The target is a DUF3240 domain-containing protein from a Spirochaetaceae bacterium.

Target sequence: MDVTRTEIIANRALEEDIIERLREHGVPPLYTKVPAVHGAGSSGERHGDHVWPEENVLFLFYTDGAVARTIVDVVRSIKRQYPDTGVKLYQYQVDAIVL

Starting minibinder sequence: NERLAQLIRNLLQVARKFGGEPAIQRAVDELERYVPEYPGGRLASPREEYEAIQLALEVVRRLRRENPESSYLLAIENRLVKRAEEALQ

Modelled complex:
Amino acid sequence: MDVTRTEIIANRALEEDIIERLREHGVPPLYTKVPAVHGAGSSGERHGDHVWPEENVLFLFYTDGAVARTIVDVVRSIKRQYPDTGVKLYQYQVDAIVL
Amino acid sequence: NERLAQLIRNLLQVARKFGGEPAIQRAVDELERYVPEYPGGRLASPREEYEAIQLALEVVRRLRRENPESSYLLAIENRLVKRAEEALQ
């Protein structure tokens, strides 16, 4: 069974927006969320200051390809609306092992 | 709720560091009385939530005047507006 793992690492300011828009686009609320992850990264060019908090949230999804594509589209729309707010998305194909 | 408190804590960090106006700092001082300092803390009552949202909106709107290009501050304002609208329902 083909399963796509989708990882979203986003600034916590966007946490509710991500949840809400995915729900509005019919993505099932079957995800694992890791609150309060921290990492190093560039969030833009602004006098070298790190103005915005670096606290992130991690979402993990395991879905079919159609839902995975929907998740990508939703996150892209969020990134277009808030382009200097940190959002990263990664996807992997995995096998679901029946136990 | 905890998500609202966390959103406000994030705003306070930015406002303390980069809010240049005395009015911003006074609003930040008042807002801090509503928000727990530790992660996972939450606002104590619906009345405190309403008051904190209004103060947070004042802070973020003033910060946005100084930083009109920031989509981070825009995201915070938009979420606060939505929370204020939900409080009216």
């Amino acid at each position: 069974m083909d399963v796509t793992r989708t990882e979203i690492i986003a600034n916590r300011a966007l946490e509710e927006d991500i949840i809400e828009r995915l729900r509005e686009h019919g993505v099932p609320p079957l995800y694992t969320k890791v609150p309060a992850v921290h990492g190093a990264g560039s969030s833009g060019e602004r006098h070298g200051d790190h103005v915005w908090p670096e606290e992130n949230v991690l979402f993990l999804f395991y879905t079919d390809g159609a839902v995975a594509r929907t998740i990508v589209d939703v996150v892209r729309s969020i990134k277009r609306q808030y382009p200097d707010t940190g959002v990263k998305l990664y996807q992997y194909q995995v096998d679901a092992i029946v136990l | 709720n905890e998500r609202l408190a966390q959103l406000i804590r994030n705003l306070l960090q930015v406002a303390r560091k980069f809010g240049g106006e005395p009015a911003i700092q006074r609003a930040v001082d008042e807002l801090e009385r509503y928000v727990p300092e530790y992660p996972g803390g939450r606002l104590a009552s619906p009345r405190e939530e309403y008051e904190a949202i209004q103060l947070a909106l004042e802070v973020v709107r003033r910060l946005r005047r100084e930083n009109p290009e920031s989509s981070y501050l825009l995201a915070i304002e938009n979420r606060l507006v939505k929370r204020a609208e939900e409080a009216l329902q």

However plausible, the structures and binding effects described here are computed predictions, not measurements.

## Design 1: Glu69Arg

Problem: The starting binder is the first reference, meaning the best design so far. Its loop residue Glu69 only grazes target Asp84. Which way, if any, does Glu69Arg move binding?

Solution: Predicted binding shows no clear change, so the reference stays. Arg69 also just grazes Asp84, while binder Ser71 gains a hydrogen bond to target Thr85. The position is probably too peripheral for charge reversal to help.

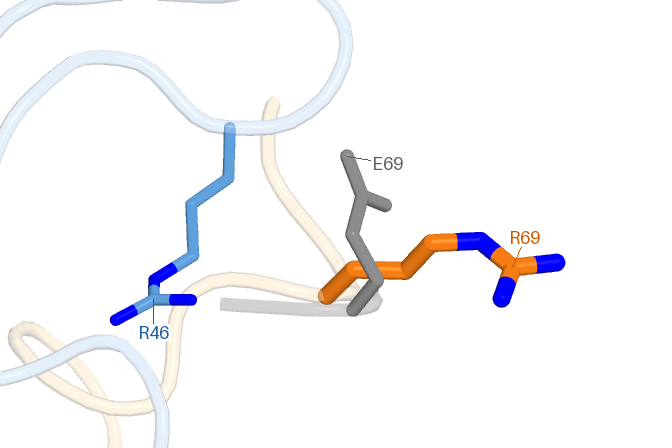
Glu69Arg near target Arg46, with the old side chain gray, the new one orange and the target blue. Throughout, dashed lines are the polar contacts of just the one model drawn; only those that persist from model to model count as bonds in the text.

## Design 2: Gln6Arg and Tyr72Met

Problem: In helix 1, binder Gln6 rests against target Arg12 and hydrogen-bonds to Glu55. In helix 4, binder Tyr72 contacts target Asn11, Ala13, Trp52 and Pro53, with backbone hydrogen bonds to Asp84 and Thr85. Does binding rise after Gln6Arg and Tyr72Met?

Solution: No, predicted binding stays about flat, and neither is kept. Arg6 forms a salt bridge with target Glu15 but lies against the positive Arg12. Met72 touches target Asn11 and Thr85. Gains and losses may cancel.

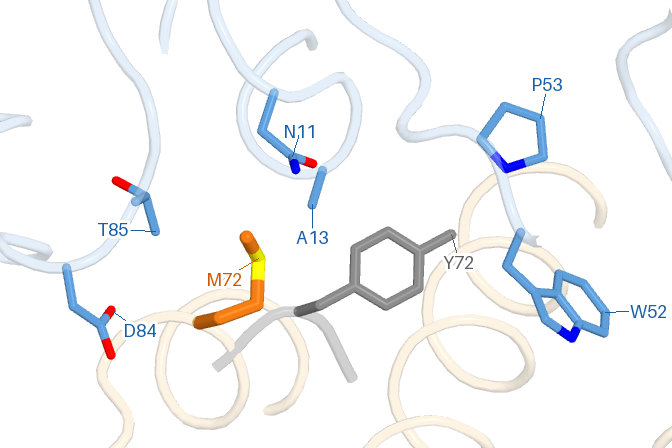
Tyr72Met among target Asn11, Ala13, Trp52, Pro53, Asp84 and Thr85.

## Design 3: Asn67His and Tyr72Asn

Problem: Binder loop residue Asn67 has no lasting target contact, while Tyr72 lies against target Asn11, Ala13, Trp52 and Pro53. Do Asn67His and Tyr72Asn increase affinity?

Solution: No, they reduce predicted affinity and are dropped. The complex cannot be modelled reliably, so its contacts are unknown. A small, polar asparagine may fill the tyrosine's partly hydrophobic site poorly, but either mutation could be responsible.

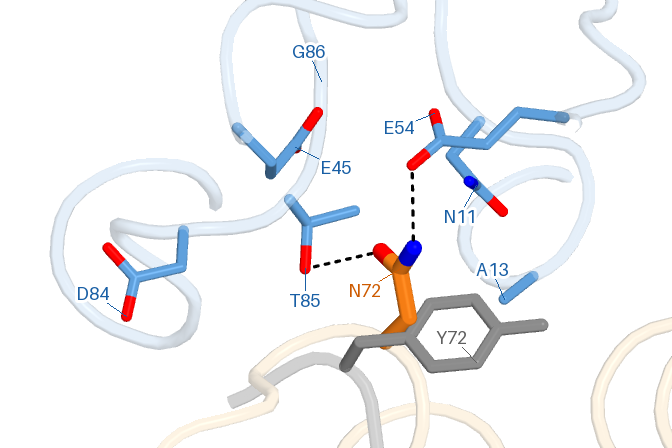
Tyr72Asn with target residues including Asn11, Ala13, Asp84 and Thr85.

## Design 4: Glu69Asp and Arg79Lys

Problem: Binder Glu69 brushes target Asp84, and Arg79 in helix 4 forms salt bridges with target Glu16, Asp17 and Glu20. How does binding respond to Glu69Asp with Arg79Lys?

Solution: Predicted binding deteriorates, and the reference stands. The binder's placement is too uncertain to read contacts. Both mutations preserve charge, which suggests that side-chain length or shape matters at one or both positions.

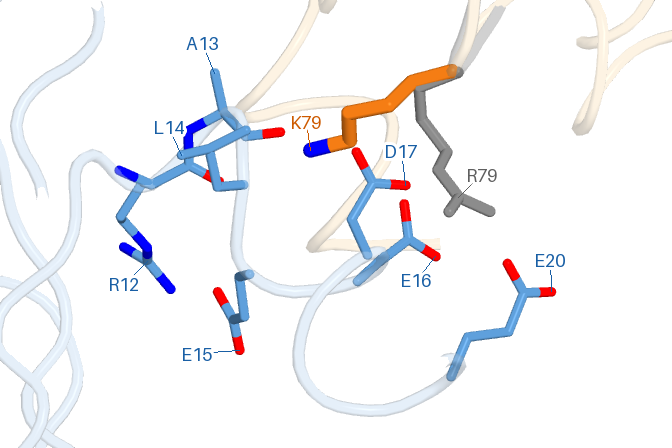
Arg79Lys in superimposed designs, with target residues including Glu16, Asp17 and Glu20.

## Design 5: Lys17Arg and Tyr72Met

Problem: Binder Lys17 in helix 1 has no stable target partner, and Tyr72 spans target Asn11, Ala13, Trp52 and Pro53. Does binding rise after Lys17Arg and Tyr72Met?

Solution: Yes, it is predicted to rise, and this design becomes the reference. Arg17 lies against target Val51 and Pro53 and hydrogen-bonds to the Val51 backbone. Met72 contacts target Asn11 and Thr85, and binder Asn10 now reaches target Arg12 and Ala13. Better anchoring of helix 1 may explain the gain, though neither mutation is tested alone.

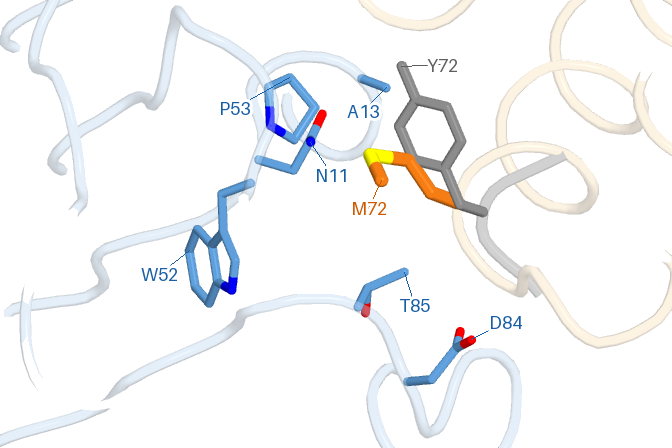
Tyr72Met beside target Asn11, Ala13, Trp52, Pro53, Asp84 and Thr85.

## Design 6: Gln6Arg

Problem: In the new reference, binder Gln6 touches only target Arg12. Is Gln6Arg a gain-of-affinity mutation?

Solution: No, it lowers computed affinity and is discarded. Arg6 again pairs with target Glu15 while sitting close to Arg12, and binder Asn10 loses its hydrogen bond to the Arg12 backbone. In this arrangement, repulsion and the lost bond may outweigh the salt bridge.

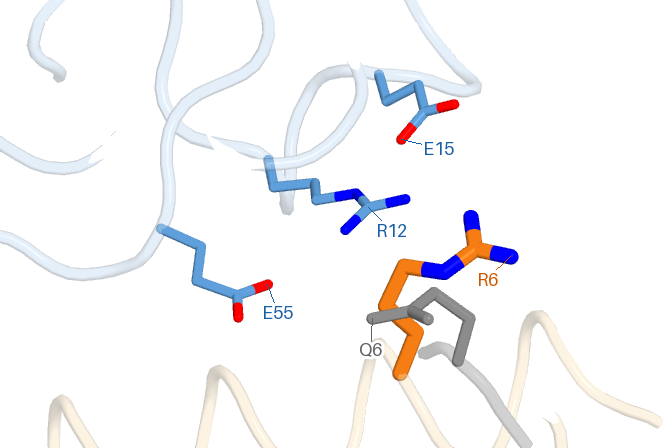
Gln6Arg with target Arg12, Glu15 and Glu55.

## Design 7: Asn78Met

Problem: Binder Asn78 in helix 4 hydrogen-bonds to target Tyr82. In which direction, if either, does Asn78Met shift binding?

Solution: Downward: predicted binding weakens, so Asn78 stays. No dependable bound structure emerges. Methionine lacks the polar amide of asparagine, making loss of the hydrogen bond a plausible cause.

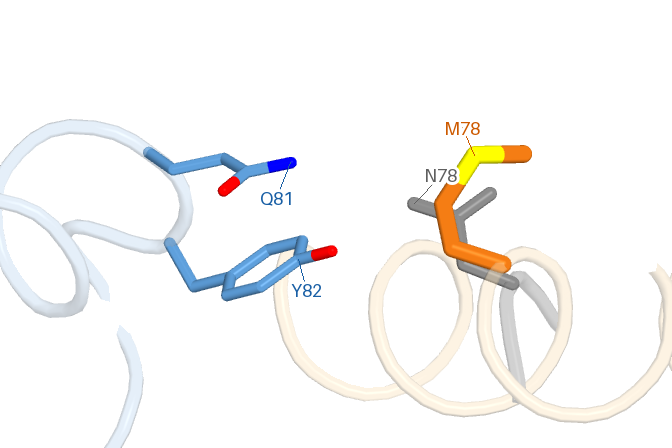
Asn78Met beside target Gln81 and Tyr82.

## Design 8: Asn78Thr

Problem: Binder Asn78 still hydrogen-bonds to target Tyr82 in the reference. Does binding rise after Asn78Thr, which keeps the side chain polar?

Solution: No, it is predicted to fall, and the reference is unchanged. Thr78 makes only glancing contact with Tyr82. Its hydroxyl sits closer to the backbone than the amide does, so the position seems to need reach as well as polarity.

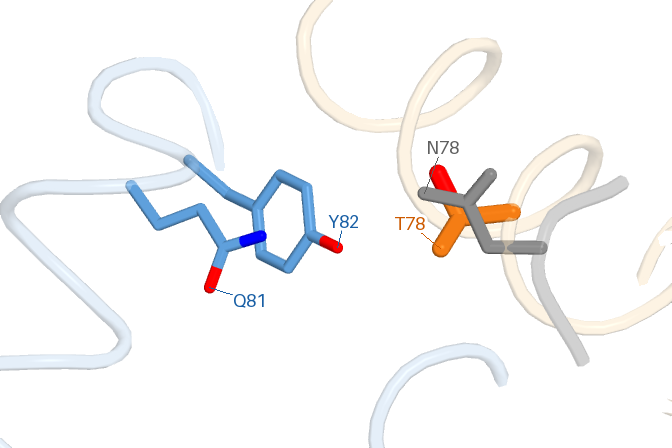
Asn78Thr beside target Gln81 and Tyr82.

## Design 9: Ile76Val

Problem: Binder Ile76 in helix 4 rests on target Ala13. Is Ile76Val a gain-of-affinity mutation?

Solution: Yes, modelled affinity improves, giving a new reference. The binder shifts so that its Val76, Leu7 and Asn10 meet target Trp52, while its Gln6 and Asn10 leave target Arg12. Removing a methyl group may let the helices settle better around the large tryptophan ring.

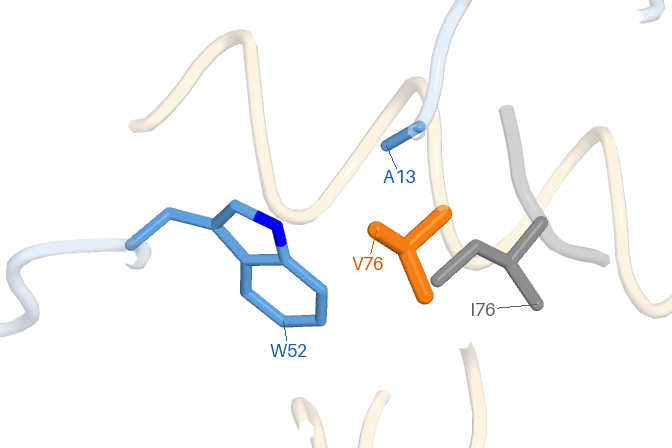
Ile76Val with target Ala13 and Trp52.

## Design 10: Arg79Lys

Problem: Binder Arg79 bridges the target's acidic Glu16, Asp17 and Glu20. Which way, if any, does Arg79Lys alone move binding?

Solution: Sharply downward in the prediction, so Arg79 is retained. Lys79 keeps only the salt bridge to Glu16. Arginine's broad guanidinium group can engage several carboxylates at once, which lysine's compact amino group apparently cannot do here.

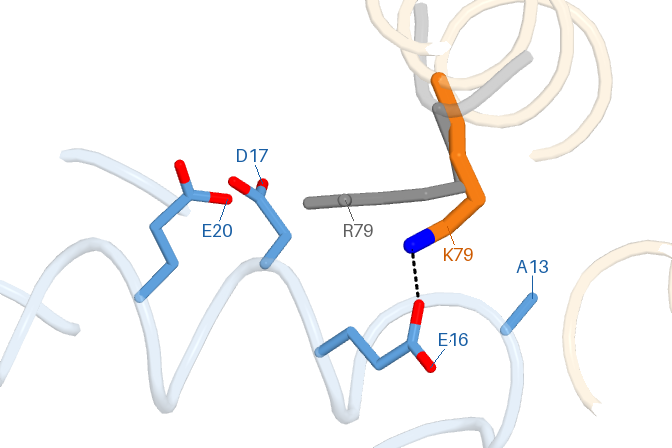
Arg79Lys with target Ala13, Glu16, Asp17 and Glu20.

## Design 11: Gln6Arg

Problem: With Val76 in place, binder Gln6 has no persistent target contact. Does binding rise after Gln6Arg in this setting?

Solution: No, computed binding stays roughly level, and Gln6 remains. Arg6 once more combines a salt bridge to target Glu15 with proximity to Arg12. Unlike in design 6, binder Asn10 has no bond to Arg12 to lose, which may explain the milder result.

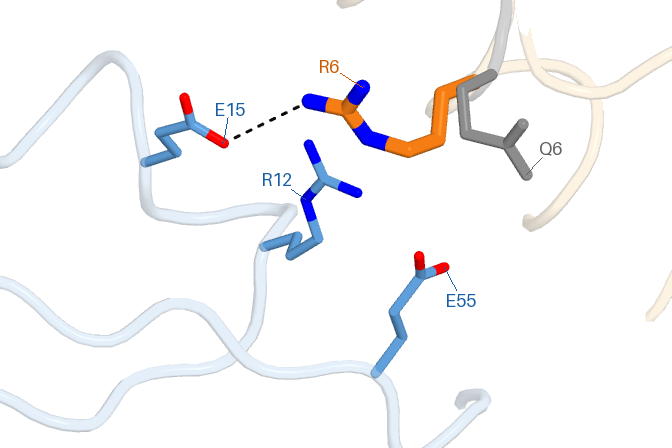
Gln6Arg near target Arg12, Glu15 and Glu55.

## Design 12: Asn67His and Ala75Tyr

Problem: Binder Asn67 now touches and hydrogen-bonds to target His50, and Ala75 in helix 4 sits against target Tyr82. Do Asn67His and Ala75Tyr increase affinity?

Solution: No, predicted affinity drops, and both are set aside. His67 trades His50 for target Val51. Tyr75 contacts target Ala13, Leu14, Asp17 and Tyr82 and hydrogen-bonds to the Ala13 backbone. Despite those additions, the bulky ring may crowd the interface, or the lost His50 bond may be costly.

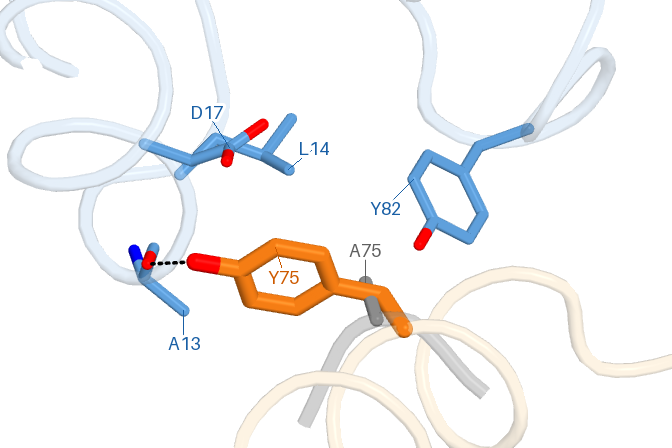
Ala75Tyr among target Ala13, Leu14, Asp17 and Tyr82.

## Design 13: Gln6Ile and Leu74Tyr

Problem: Binder Gln6 lacks a regular target partner, while Leu74 in helix 4 leans on target Tyr82. How does binding respond to Gln6Ile with Leu74Tyr?

Solution: There is no clear predicted change, and the reference holds. Ile6 touches target Arg12, and Tyr74 preserves the Tyr82 contact. Both positions may be tolerant, although opposing effects cannot be excluded.

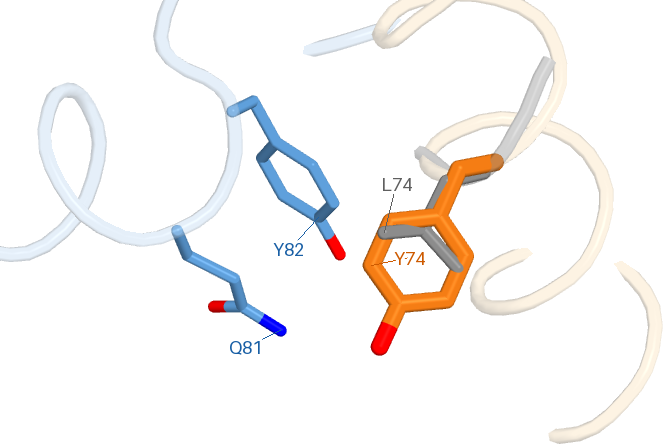
Leu74Tyr beside target Gln81 and Tyr82.

## Design 14: Leu7Ala and Met72Tyr

Problem: Binder Leu7 in helix 1 contacts target Trp52, and binder Met72 contacts target Asn11, Trp52 and Thr85. Does binding rise after Leu7Ala and Met72Tyr?

Solution: No, predicted binding falls steeply, and neither is kept. Tyr72 recovers most of its original contacts, but Ala7 no longer reaches the target, and binder Asn10 and Leu11 also lose Trp52. Weaker packing around that ring is a likely cause, though the mutations' effects cannot be separated.

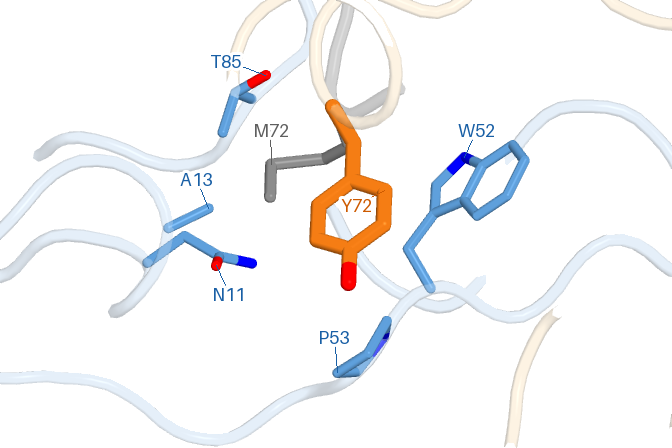
Met72Tyr among target Asn11, Ala13, Trp52, Pro53 and Thr85.

## Design 15: Arg79Gln and Lys82Arg

Problem: In binder helix 4, Arg79 pairs with target Glu16, Asp17 and Glu20, and Lys82 with target Glu20. Do Arg79Gln and Lys82Arg bring a gain in affinity?

Solution: No, they greatly reduce computed affinity and are rejected. Neutral Gln79 touches and hydrogen-bonds to Glu16, while Arg82 pairs with Asp17, so neither bridges to Glu20. Together with design 10, this points to the loss of Arg79, although Lys82Arg may contribute.

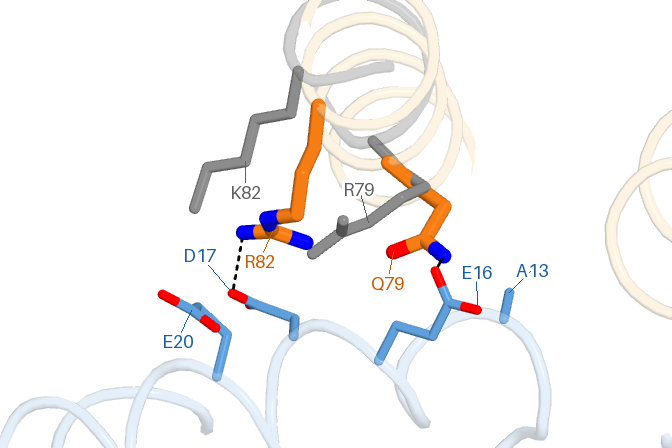
Arg79Gln and Lys82Arg with target Ala13, Glu16, Asp17 and Glu20.

## Design 16: Glu32Arg

Problem: Binder Glu32 in helix 2 makes no consistent contact with the target. In which direction, if either, does Glu32Arg shift binding?

Solution: Upward: predicted binding improves, and this becomes the reference. Arg32 has no consistent target contact either, but the binder moves. Its Gln6 meets target Arg12 and its Asn10 meets target Ala13, while its Leu7 and Asn10 leave target Trp52. These contacts do not readily explain the gain.

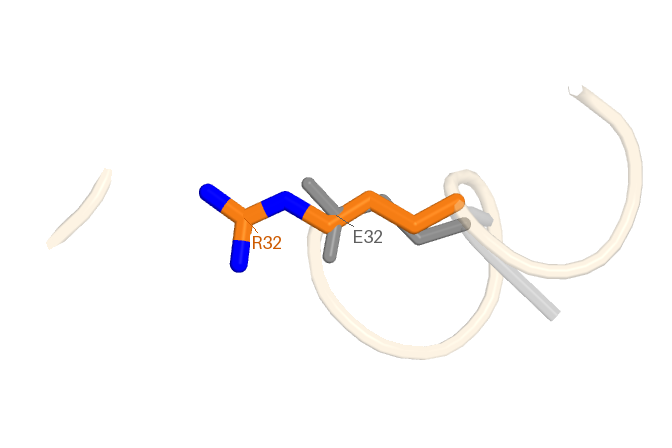
Glu32Arg in superimposed designs, with no target residue near enough to draw.

## Design 17: Gln13Glu and Ala75Thr

Problem: Binder Gln13 in helix 1 lies against target Glu54, and binder Ala75 against target Tyr82. Does binding rise after Gln13Glu and Ala75Thr?

Solution: No, it is predicted to fall a long way, so the reference stays. The model gives no trustworthy placement. Glu13 might be repelled by Glu54, and the branched Thr75 might need more room than alanine; either could account for the loss.

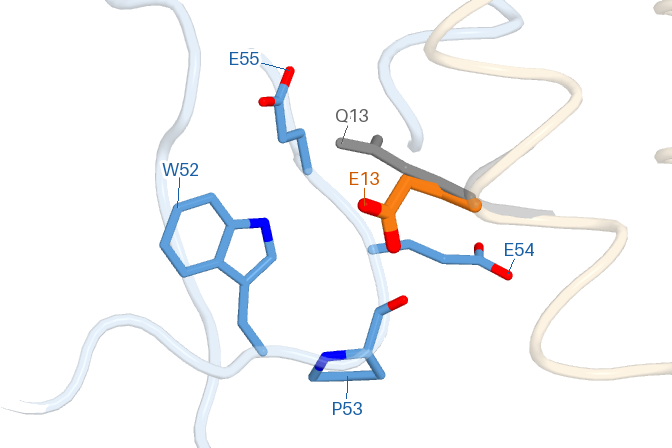
Gln13Glu in superimposed designs, with target Trp52, Pro53, Glu54 and Glu55.

## Design 18: Glu21Pro and Leu43Glu

Problem: Binder loop residues Glu21 and Leu43 have no sustained target contacts. Do Glu21Pro and Leu43Glu increase affinity?

Solution: Yes, predicted affinity improves, and both are kept. Neither new residue engages the target, but binder Arg16 gains a hydrogen bond to the backbone of target Val51, and binder Tyr38 settles against that valine. The effect is probably indirect, perhaps through altered loop shape, and cannot be assigned to either mutation.

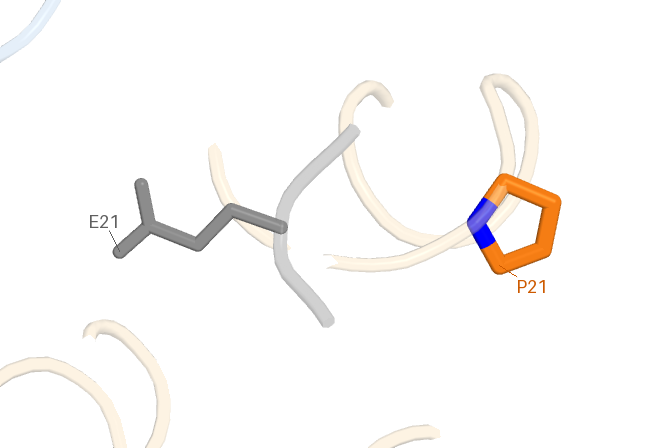
Glu21Pro in superimposed designs, with no target residue near enough to draw.

## What the predictions favor

Design 18 is the best overall, with far better predicted binding than the start and a confidently modelled interface. It carries Lys17Arg, Glu21Pro, Glu32Arg, Leu43Glu, Tyr72Met and Ile76Val.

Final sequence: NERLAQLIRNLLQVARRFGGPPAIQRAVDELRRYVPEYPGGREASPREEYEAIQLALEVVRRLRRENPESSMLLAVENRLVKRAEEALQ

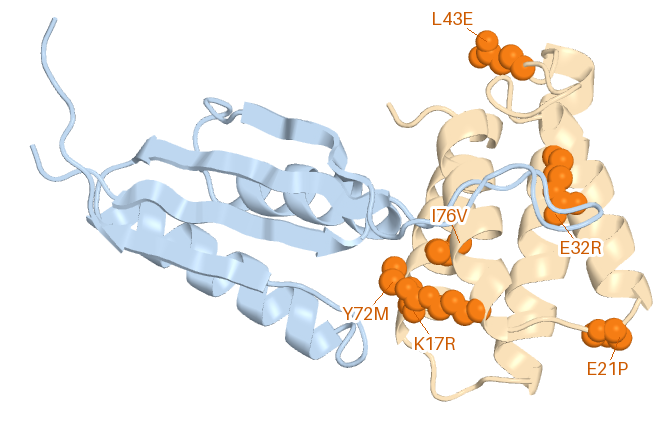
The final complex, with the target pale blue, the binder pale orange and side chains that differ from the start as orange spheres.

On binder helix 4, the predictions favor arginine at position 79, facing the target's acidic Glu16, Asp17 and Glu20, with binder Lys82 alongside. Around target Tyr82, they favor a hydrogen-bonding asparagine at 78, a sizeable hydrophobic side chain at 74 and probably a small alanine at 75. Binder Ser71 and the Met72 backbone hydrogen-bond to target Asp84, and valine is preferred to isoleucine at 76.

The target loop from Asp49 to Glu55 appears to suit hydrophobic packing bordered by positive charge. In the final model, binder Arg9, Arg16 and Arg17 pair with target Glu55, Asp49 and Glu54 respectively. Binder Leu12, Arg32 and Tyr38 gather around target Val51, and binder Arg9 and Tyr38 lie against target Trp52.

The predictions argue against replacing binder Arg79 or Asn78, even conservatively, and show no benefit from arginine at position 6 beside target Arg12. Paired mutations suggest, less firmly, avoiding extra bulk at 75, an acid at 13, alanine at 7 and a small polar residue at 72.